The starting design was a 64-residue minibinder, modelled with two helices lying against a response regulator from Paraburkholderia bannensis. All structures and binding changes described here were predicted by computation, not observed.

Target: MTGHLNHDRAPANRVQSQDLDGDYNMAGSRNILVLDSDLAMFGLVSLWLQDSGYRVMDRQWLGSAEDHHANAPGAIVIDLNCPETQARDEIASLIRAFPGTPVVATSGYFLVGPGMEAETARQFGVARVLAKPFHGAALVAVIDDLLHYRHRIAPT

Starting binder: SEIKKYLKEKLENTKSMKKQFKEFKKMLESSKNIDPDSKKLIKEVEKKIKYLEKLEKKLEKLLK

Here is the predicted structure of the unmutated complex.
């Protein structure tokens, strides 16, 4: 056990399930895969998630040779701004690649009518739909809920 | 009506999103040395702000 360095900052993007000190020790639980080709939206979503303590993975990570089964994201945020058939195909591929990982779909402006978020989620087989425009707090709240973040206790 | 309520919600969310992109742009511009990737991102954020300004005007017109 001895001879290890102090806590190692160099591989900060690496997640290990052997972390013994955490209040919540689940591999990949704080890694969020964000799939949005809109650079501005990706940047803002990344800022919101990072400010809330999440780590953001992107499409480049998805295409890497890394062992995705050992490093599955805790949730996926995917933009539906594409033809319905293409969106359904990509979501199905993500669910096969990451079984048990909840998917949150973000819809384009006016693509989801009033009160239709739950029905749209069922149609795509995703956990939640967020219609654009939405607040960053709404996205973070959905992610917190899906990851069962609530067993963190209020500070004493 | 239900459509009017929906459009009011979209308008408020559009205003909020525009404000958040303006704040994000300000943060990106506060760097001492803005590299080319950051300059590209700033331009994309500017395009998004302009889009949201147009959307805001359309929603206001529909709600009159």
């Amino acid at each position: 056990m001895t001879g290890h360095l102090n806590h190692d900052r160099a591989p900060a993007n690496r997640v290990q399930s052997q972390d013994l000190d955490g209040d919540y020790n689940m591999a990949g639980s704080r890694n969020i895969l964000v799939l949005d080709s809109d650079l501005a939206m990706f940047g803002l979503v990344s800022l919101w998630l990072q400010d809330s303590g999440y780590r953001v993975m992107d499409r480049q990570w998805l295409g890497s040779a890394e062992d995705h089964h050992a490093n599955a994201p805790g949730a996926i945020v995917i933009d539906l701004n594409c033809p319905e058939t293409q969106a359904r195909d990509e979501i199905a591929s993500l669910i096969r690649a990451f079984p048990g990982t909840p998917v949150v779909a973000t819809s384009g402006y006016f693509l989801v009518g009033p009160g239709m978020e739950a029905e749209t989620a069922r149609q795509f087989g995703v956990a939640r739909v967020l219609a654009k425009p939405f607040h960053g707090a709404a996205l973070v709240a959905v992610i917190d809920d899906l990851l069962h973040y609530r067993h963190r206790i209020a500070p004493t | 009506s239900e459509i009017k309520k929906y459009l009011k919600e979209k308008l408020e969310n559009t205003k909020s999103m525009k404000k958040q992109f303006k704040e994000f742009k300000k943060m990106l511009e506060s760097s001492k040395n803005i590299d080319p990737d950051s300059k590209k991102l700033i331009k994309e954020v500017e395009k998004k702000i302009k889009y949201l300004e147009k959307l805001e005007k359309k929603l206001e017109k529909l709600l009159k």

On the binder's first helix, Met17, Phe21 and Phe24 covered a hydrophobic patch around target Met41, Leu44, Leu47 and Trp48. Binder Tyr6, Lys10 and Asn13 hydrogen-bonded to backbone in the target's loops. The second helix ran past target Leu39, Ala40, Tyr109 and Phe110, with binder Lys48 forming a salt bridge to target Asp38. Each variant was built on the best design so far, the baseline.

## Variant 1

E12S+S16G+F24L yielded a looser predicted binder. Binder Phe24 had covered target Gly43, Leu44 and Leu47, whereas leucine only grazed Leu44. Hydrogen bonds from binder Ser16 and Lys10 also disappeared, so the cost could not be assigned to one mutation.

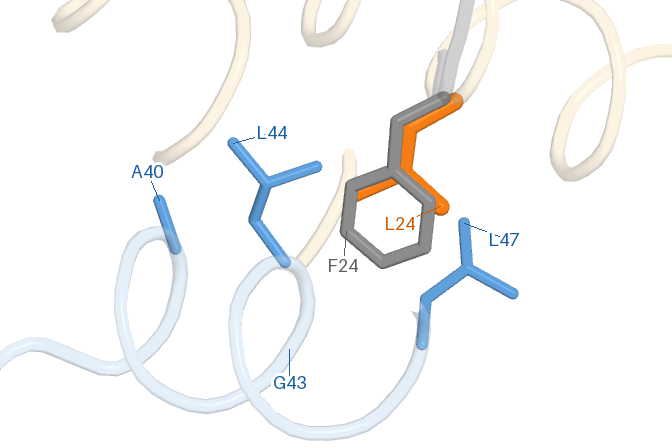
F24L beside target Gly43, Leu44 and Leu47, with the old side chain gray, the new one orange and target residues blue. Dashes in these pictures mark polar contacts in a single prediction; the discussion ignores those that don't recur across predictions.

## Variant 2

Y6W+E44I left the predicted interaction about where it was. Tryptophan gave up the tyrosine's hydrogen bond to target Val112 but kept Phe110 and Pro114 and reached Gly113. Binder Ile44 lay against target Leu39, as the glutamate had. The starting design remained the baseline.

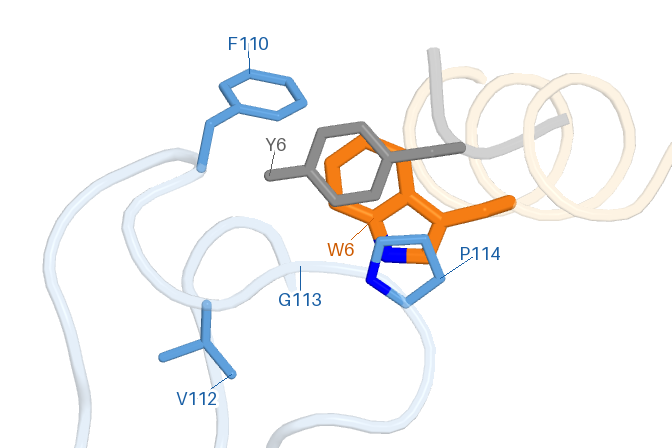
Y6W beside target Phe110, Val112, Gly113 and Pro114.

## Variant 3

Introducing K10R+E44Y+V45E sharply decreased predicted affinity, and no reliable pose emerged. Binder Val45 had rested on target Ala40, and burying a carboxylate there may have been costly, though the other mutations could have contributed.

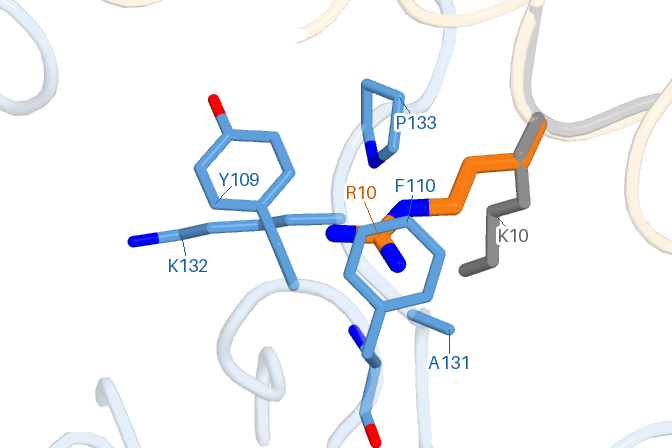
K10R overlaid on the earlier pose, near target Ala131, Lys132 and Pro133.

## Variant 4

The computed outcome of F21Y+K40L was a large loss. Binder Tyr21 kept target Ala40 and Leu44 but lost Met41, while binder Leu40 still met target Leu39. Contacts from binder Tyr6, Gln20 and Tyr51 also dropped away. The added hydroxyl may have suited this nonpolar patch poorly.

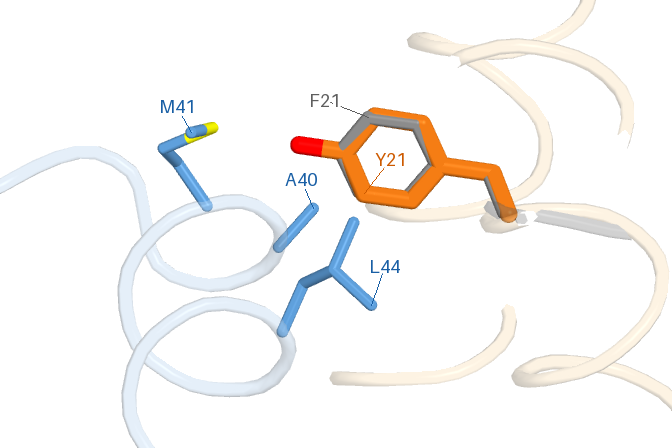
F21Y among target Ala40, Met41 and Leu44.

## Variant 5

Relative to the baseline, Y6F+N13D+S16G scarcely altered the predicted association. Hydrogen bonds from binder positions 6, 10, 13 and 16 vanished, yet Phe6 still packed against target Phe110 and Pro114, and binder Asp13 against target Pro133. Packing seemed to matter more here than those bonds.

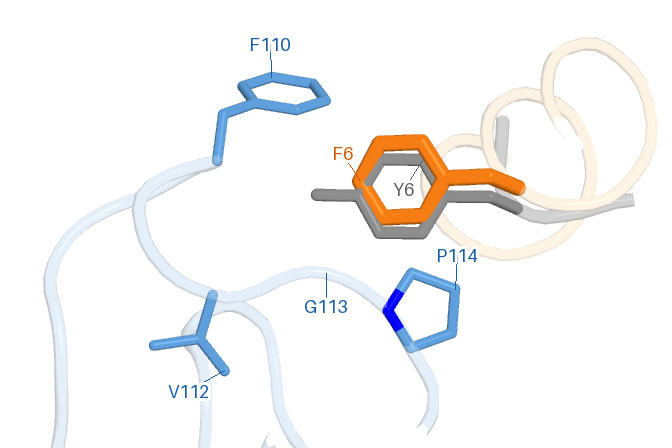
Y6F beside target Phe110, Val112 and Pro114.

## Variant 6

Y6A+L41V+E44D gave a looser binder in the model. Alanine kept target Pro114 but lost Phe110 and the bond to Val112. Binder Val41 still touched target Leu39, while binder Asp44 sat near the like charge of target Asp38. Both the missing ring and repulsion were plausible costs.

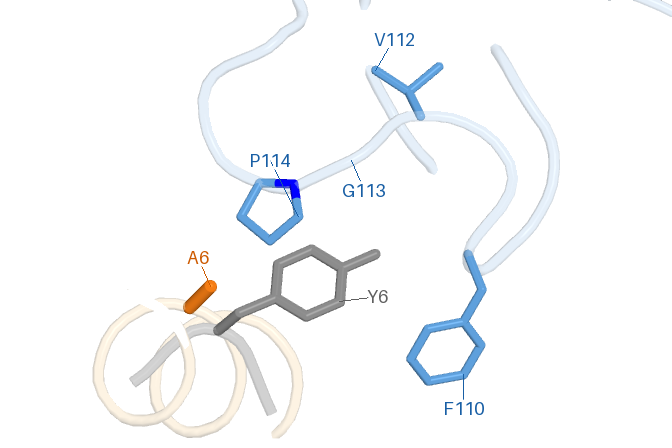
Y6A beside target Phe110, Val112 and Pro114.

## Variant 7

K10Y+V45I weakened the predicted interaction. Binder Tyr10 traded a backbone hydrogen bond at target Lys132 for packing on Pro133, and binder Ile45 stayed on target Ala40. Binder Tyr6 lost target Phe110 and Val112, perhaps disturbed by the new ring a turn away, and binder Tyr51 lost target Tyr109.

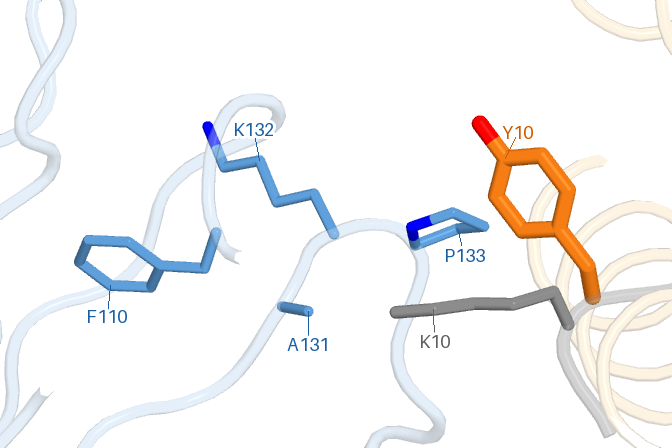
K10Y near target Phe110, Lys132 and Pro133.

## Variant 8

Introducing E12S+S16G+M27K increased predicted affinity, making this the new baseline. Binder Lys27 lay against target Leu47, as methionine had, while binder Ser12 and Gly16 only brushed target His135. The contacts did not explain the gain, although a positive charge near target Asp51 may have helped. Variant 1 had paired the same first two mutations with F24L and lost ground.

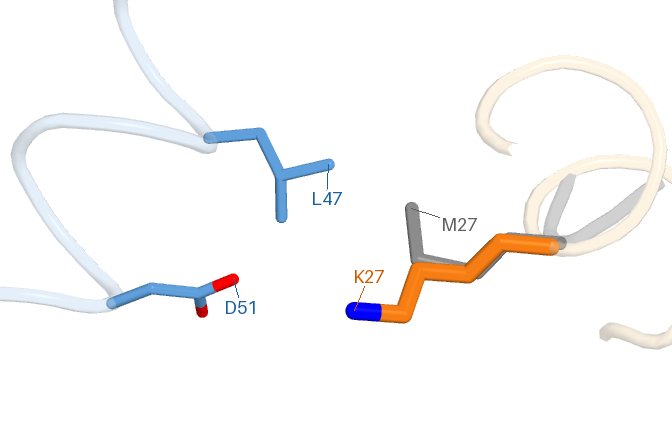
M27K beside target Leu47 and Asp51.

## Variant 9

For M17E+E44I+V45F, the predicted outcome was a loss. Binder Met17 had packed against target Met41, Pro133 and Phe134, but glutamate hardly reached Pro133. Binder Phe45 spread from target Ala40 to Gly43, Leu44 and Leu47, and the pose shifted, costing binder Tyr6 and Lys10 their hydrogen bonds. The new packing apparently did not compensate.

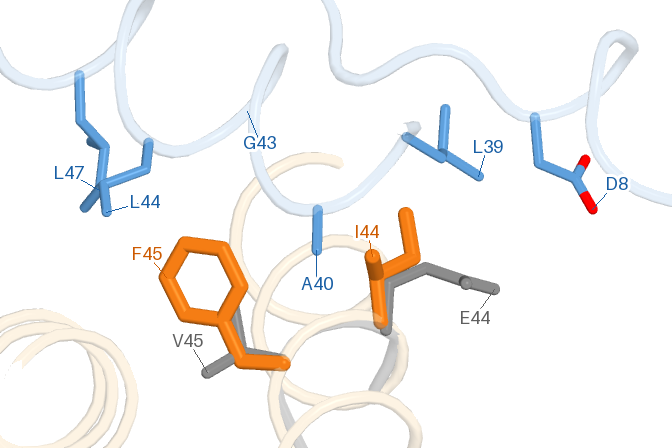
V45F and E44I near target Leu39, Ala40, Leu44 and Leu47, with the old binder overlaid on the new pose.

## Variant 10

Compared with the baseline, K27R+V45A weakened the modelled association. Binder Arg27 kept target Leu47 and added a salt bridge to Asp51, but binder Ala45 nearly lost target Ala40, and binder Lys10 lost its bond to target Lys132. Those losses may have outweighed the salt bridge.

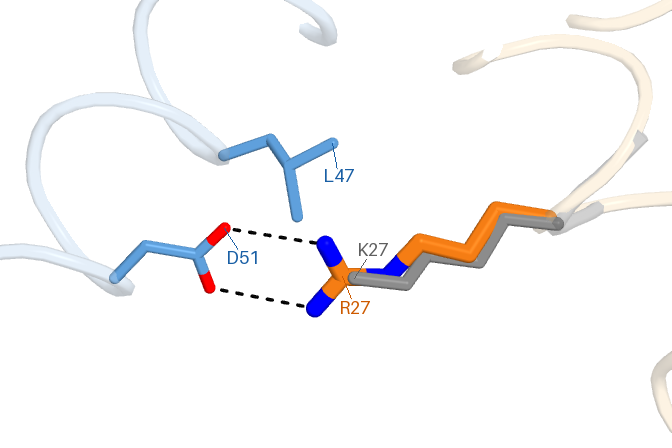
K27R beside target Leu47 and Asp51.

## Variant 11

F24W+K48M yielded a far looser predicted binder, with no trustworthy pose. Methionine could not replace binder Lys48's salt bridge to target Asp38, and tryptophan may have been too bulky against the target helix. Either could have been responsible.

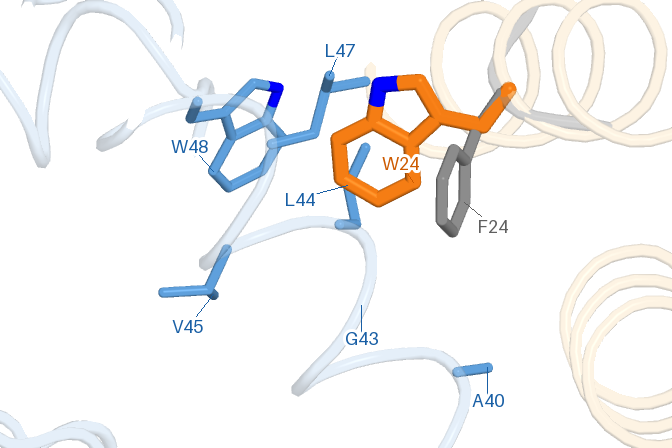
F24W overlaid on the earlier pose, near target Gly43, Leu44, Leu47 and Trp48.

## Variant 12

Y6H+Q20K+L52V greatly weakened the predicted interaction, leaving the pose uncertain. The original side chains had met three separate target sites: Phe110 and Pro114, Leu44 and Trp48, and Tyr109. A more polar ring, a new charge and a shorter side chain may together have disturbed too much.

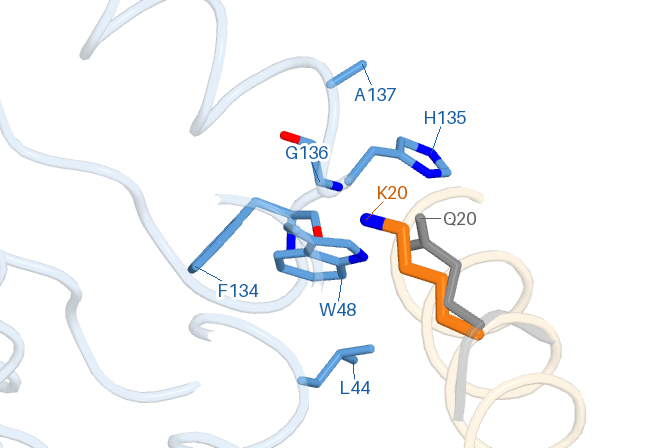
Q20K overlaid on the earlier pose, near target Leu44, Trp48 and Phe134.

## Variant 13

Introducing K10Y+K40E+K61E lowered the computed affinity. Binder Tyr10 packed against target Tyr109 and Pro133 but lost the lysine's backbone hydrogen bonds. Binder Glu40 stayed on target Leu39, and Glu61 remained outside the interface. As in variant 7, binder Tyr6 lost target Phe110 and Val112, which cast further suspicion on tyrosine at position 10.

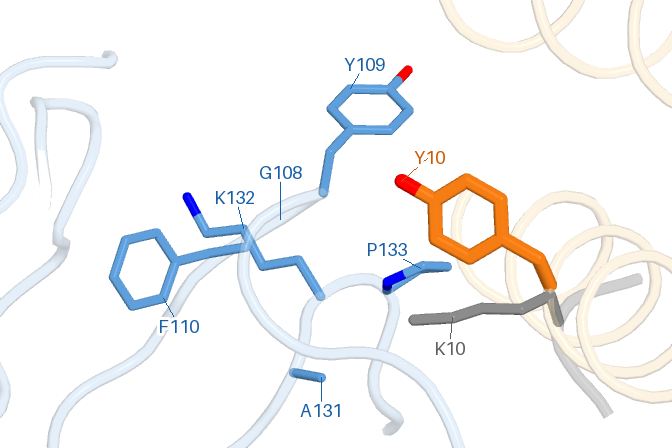
K10Y near target Tyr109, Phe110, Lys132 and Pro133.

## Variant 14

The predicted result of L41R+L55D was a large loss, and the binder could not be placed reliably. Its two leucines had covered target Leu39 and the rings of Tyr109 and Phe110, respectively. Charged replacements probably suited those nonpolar surfaces badly.

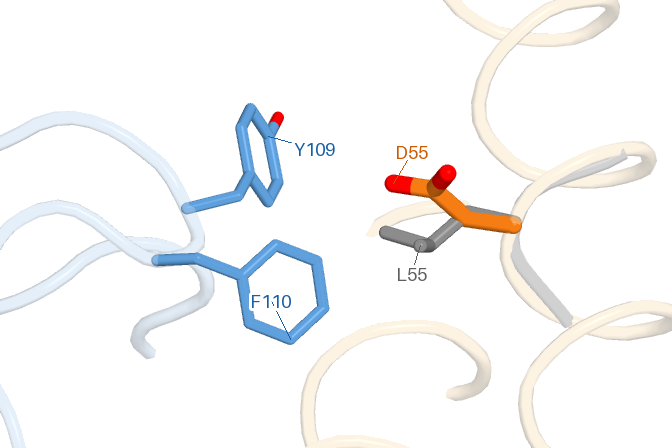
L55D overlaid on the earlier pose, beside target Tyr109 and Phe110.

## Variant 15

Against the baseline, F24H+L41I+V45Q greatly weakened the predicted association. Binder His24 touched only target Gly43, and binder Lys27 lost target Leu47. Binder Ile41 and Gln45 kept target Leu39 and Ala40, respectively. Two polar groups on this hydrophobic face were a plausible cause.

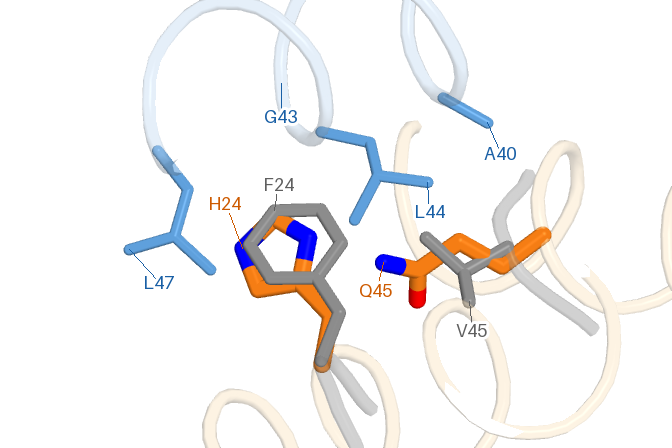
F24H and V45Q against target Ala40, Gly43, Leu44 and Leu47.

## Variant 16

N13L+Q20G yielded a tighter predicted binder and became the baseline. Binder Leu13 exchanged the asparagine's hydrogen bonds for packing across target Pro133, Phe134 and His135. Binder Gly20 barely reached target Leu44 and Trp48, and bonds from binder Tyr6 and Lys10 were lost. Broader packing may have helped, or removing the glutamine may have let the helix settle.

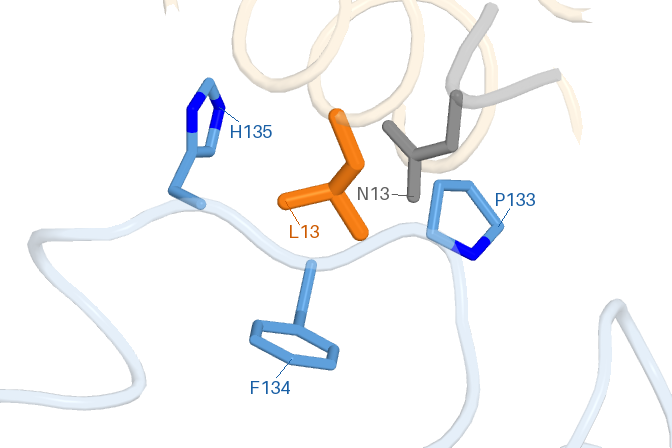
N13L against target Pro133, Phe134 and His135.

## Variant 17

K27E+V45F severely weakened the computed interaction, and no dependable pose remained. Binder Glu27 would have brought negative charge near target Asp51, and phenylalanine at binder position 45 had already accompanied a shifted pose in variant 9. Repulsion and crowding were both possible.

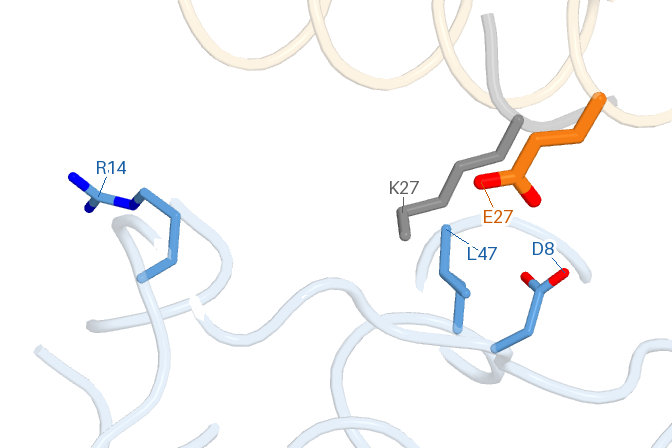
K27E with target Asp8, Arg14 and Leu47.

## Variant 18

Introducing L28K+L55V decreased predicted affinity. Binder position 28 had no stable target contact before or after, and Val55 still met target Phe110, but binder Phe24 lost target Leu44. The contacts explained little, though valine's weaker preference for helices may have mattered.

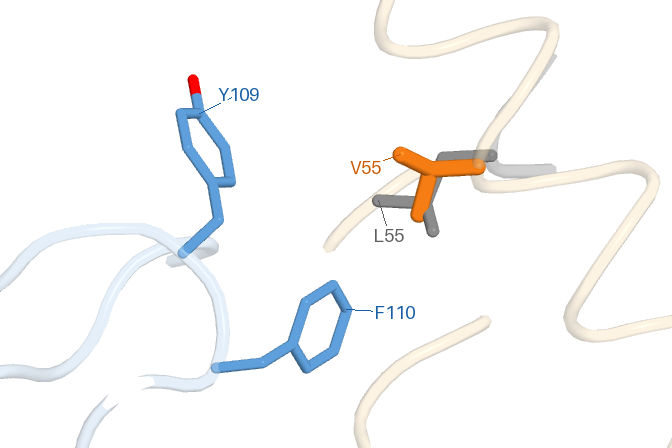
L55V beside target Tyr109 and Phe110.

## Variant 19

The predicted outcome of L13N+F24L was an improvement, and both mutations were kept. Binder Asn13 regained its backbone hydrogen bond to target Pro133 while retaining the leucine's packing. Binder Leu24 touched only target Gly43, but binder Glu23 reached target Leu47, and binder Lys10 bonded to the backbone of target Ala131 and Pro133. F24L had been part of a loss in variant 1, so its effect may have depended on neighbors such as binder Gly20.

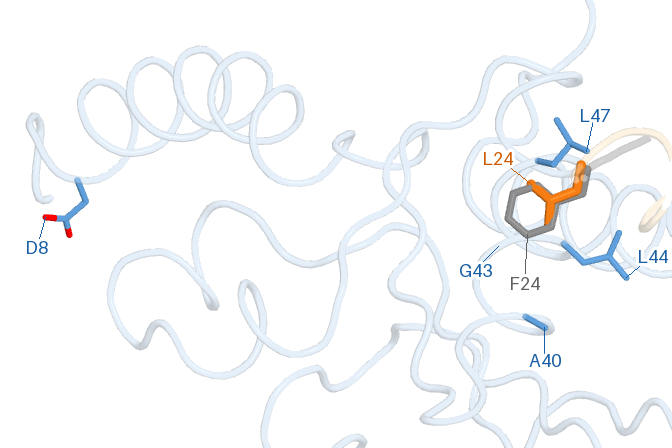
F24L near target Ala40, Gly43, Leu44 and Leu47.

## What the target favored

Variant 19 was the best design overall, carrying E12S+S16G+Q20G+F24L+M27K relative to the start. It was predicted to bind far better, with a confidently modelled interface.

Final binder: SEIKKYLKEKLSNTKGMKKGFKELKKKLESSKNIDPDSKKLIKEVEKKIKYLEKLEKKLEKLLK

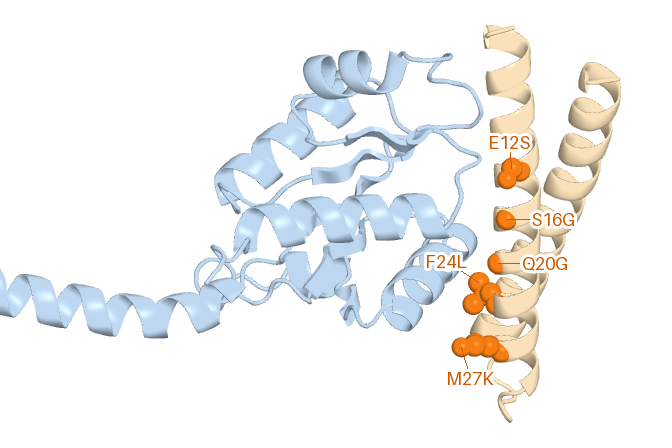
The final complex, with the target pale blue, the binder pale orange and side chains that differ from the start as orange spheres.

The predictions favored a hydrophobic center, with binder Met17 and Phe21 over target Met41 and Leu44, Val45 on target Ala40, and leucines at binder positions 41, 52 and 55 against target Leu39, Tyr109 and Phe110. Binder position 24 took phenylalanine or, in the final context, leucine. Position 6 did best with tyrosine, phenylalanine or tryptophan against target Phe110 and Pro114.

Around that center, they favored binder Lys10 and Asn13 along the target's Pro133 loop, Lys48 opposite target Asp38, and Lys27 over target Leu47. Glycine at binder positions 16 and 20 accompanied the gains. Because mutations always came in groups, these preferences remained inferences. On that evidence, the things to avoid were charged or polar groups in the hydrophobic center, tyrosine at binder position 10, and either more or less bulk than valine at position 45.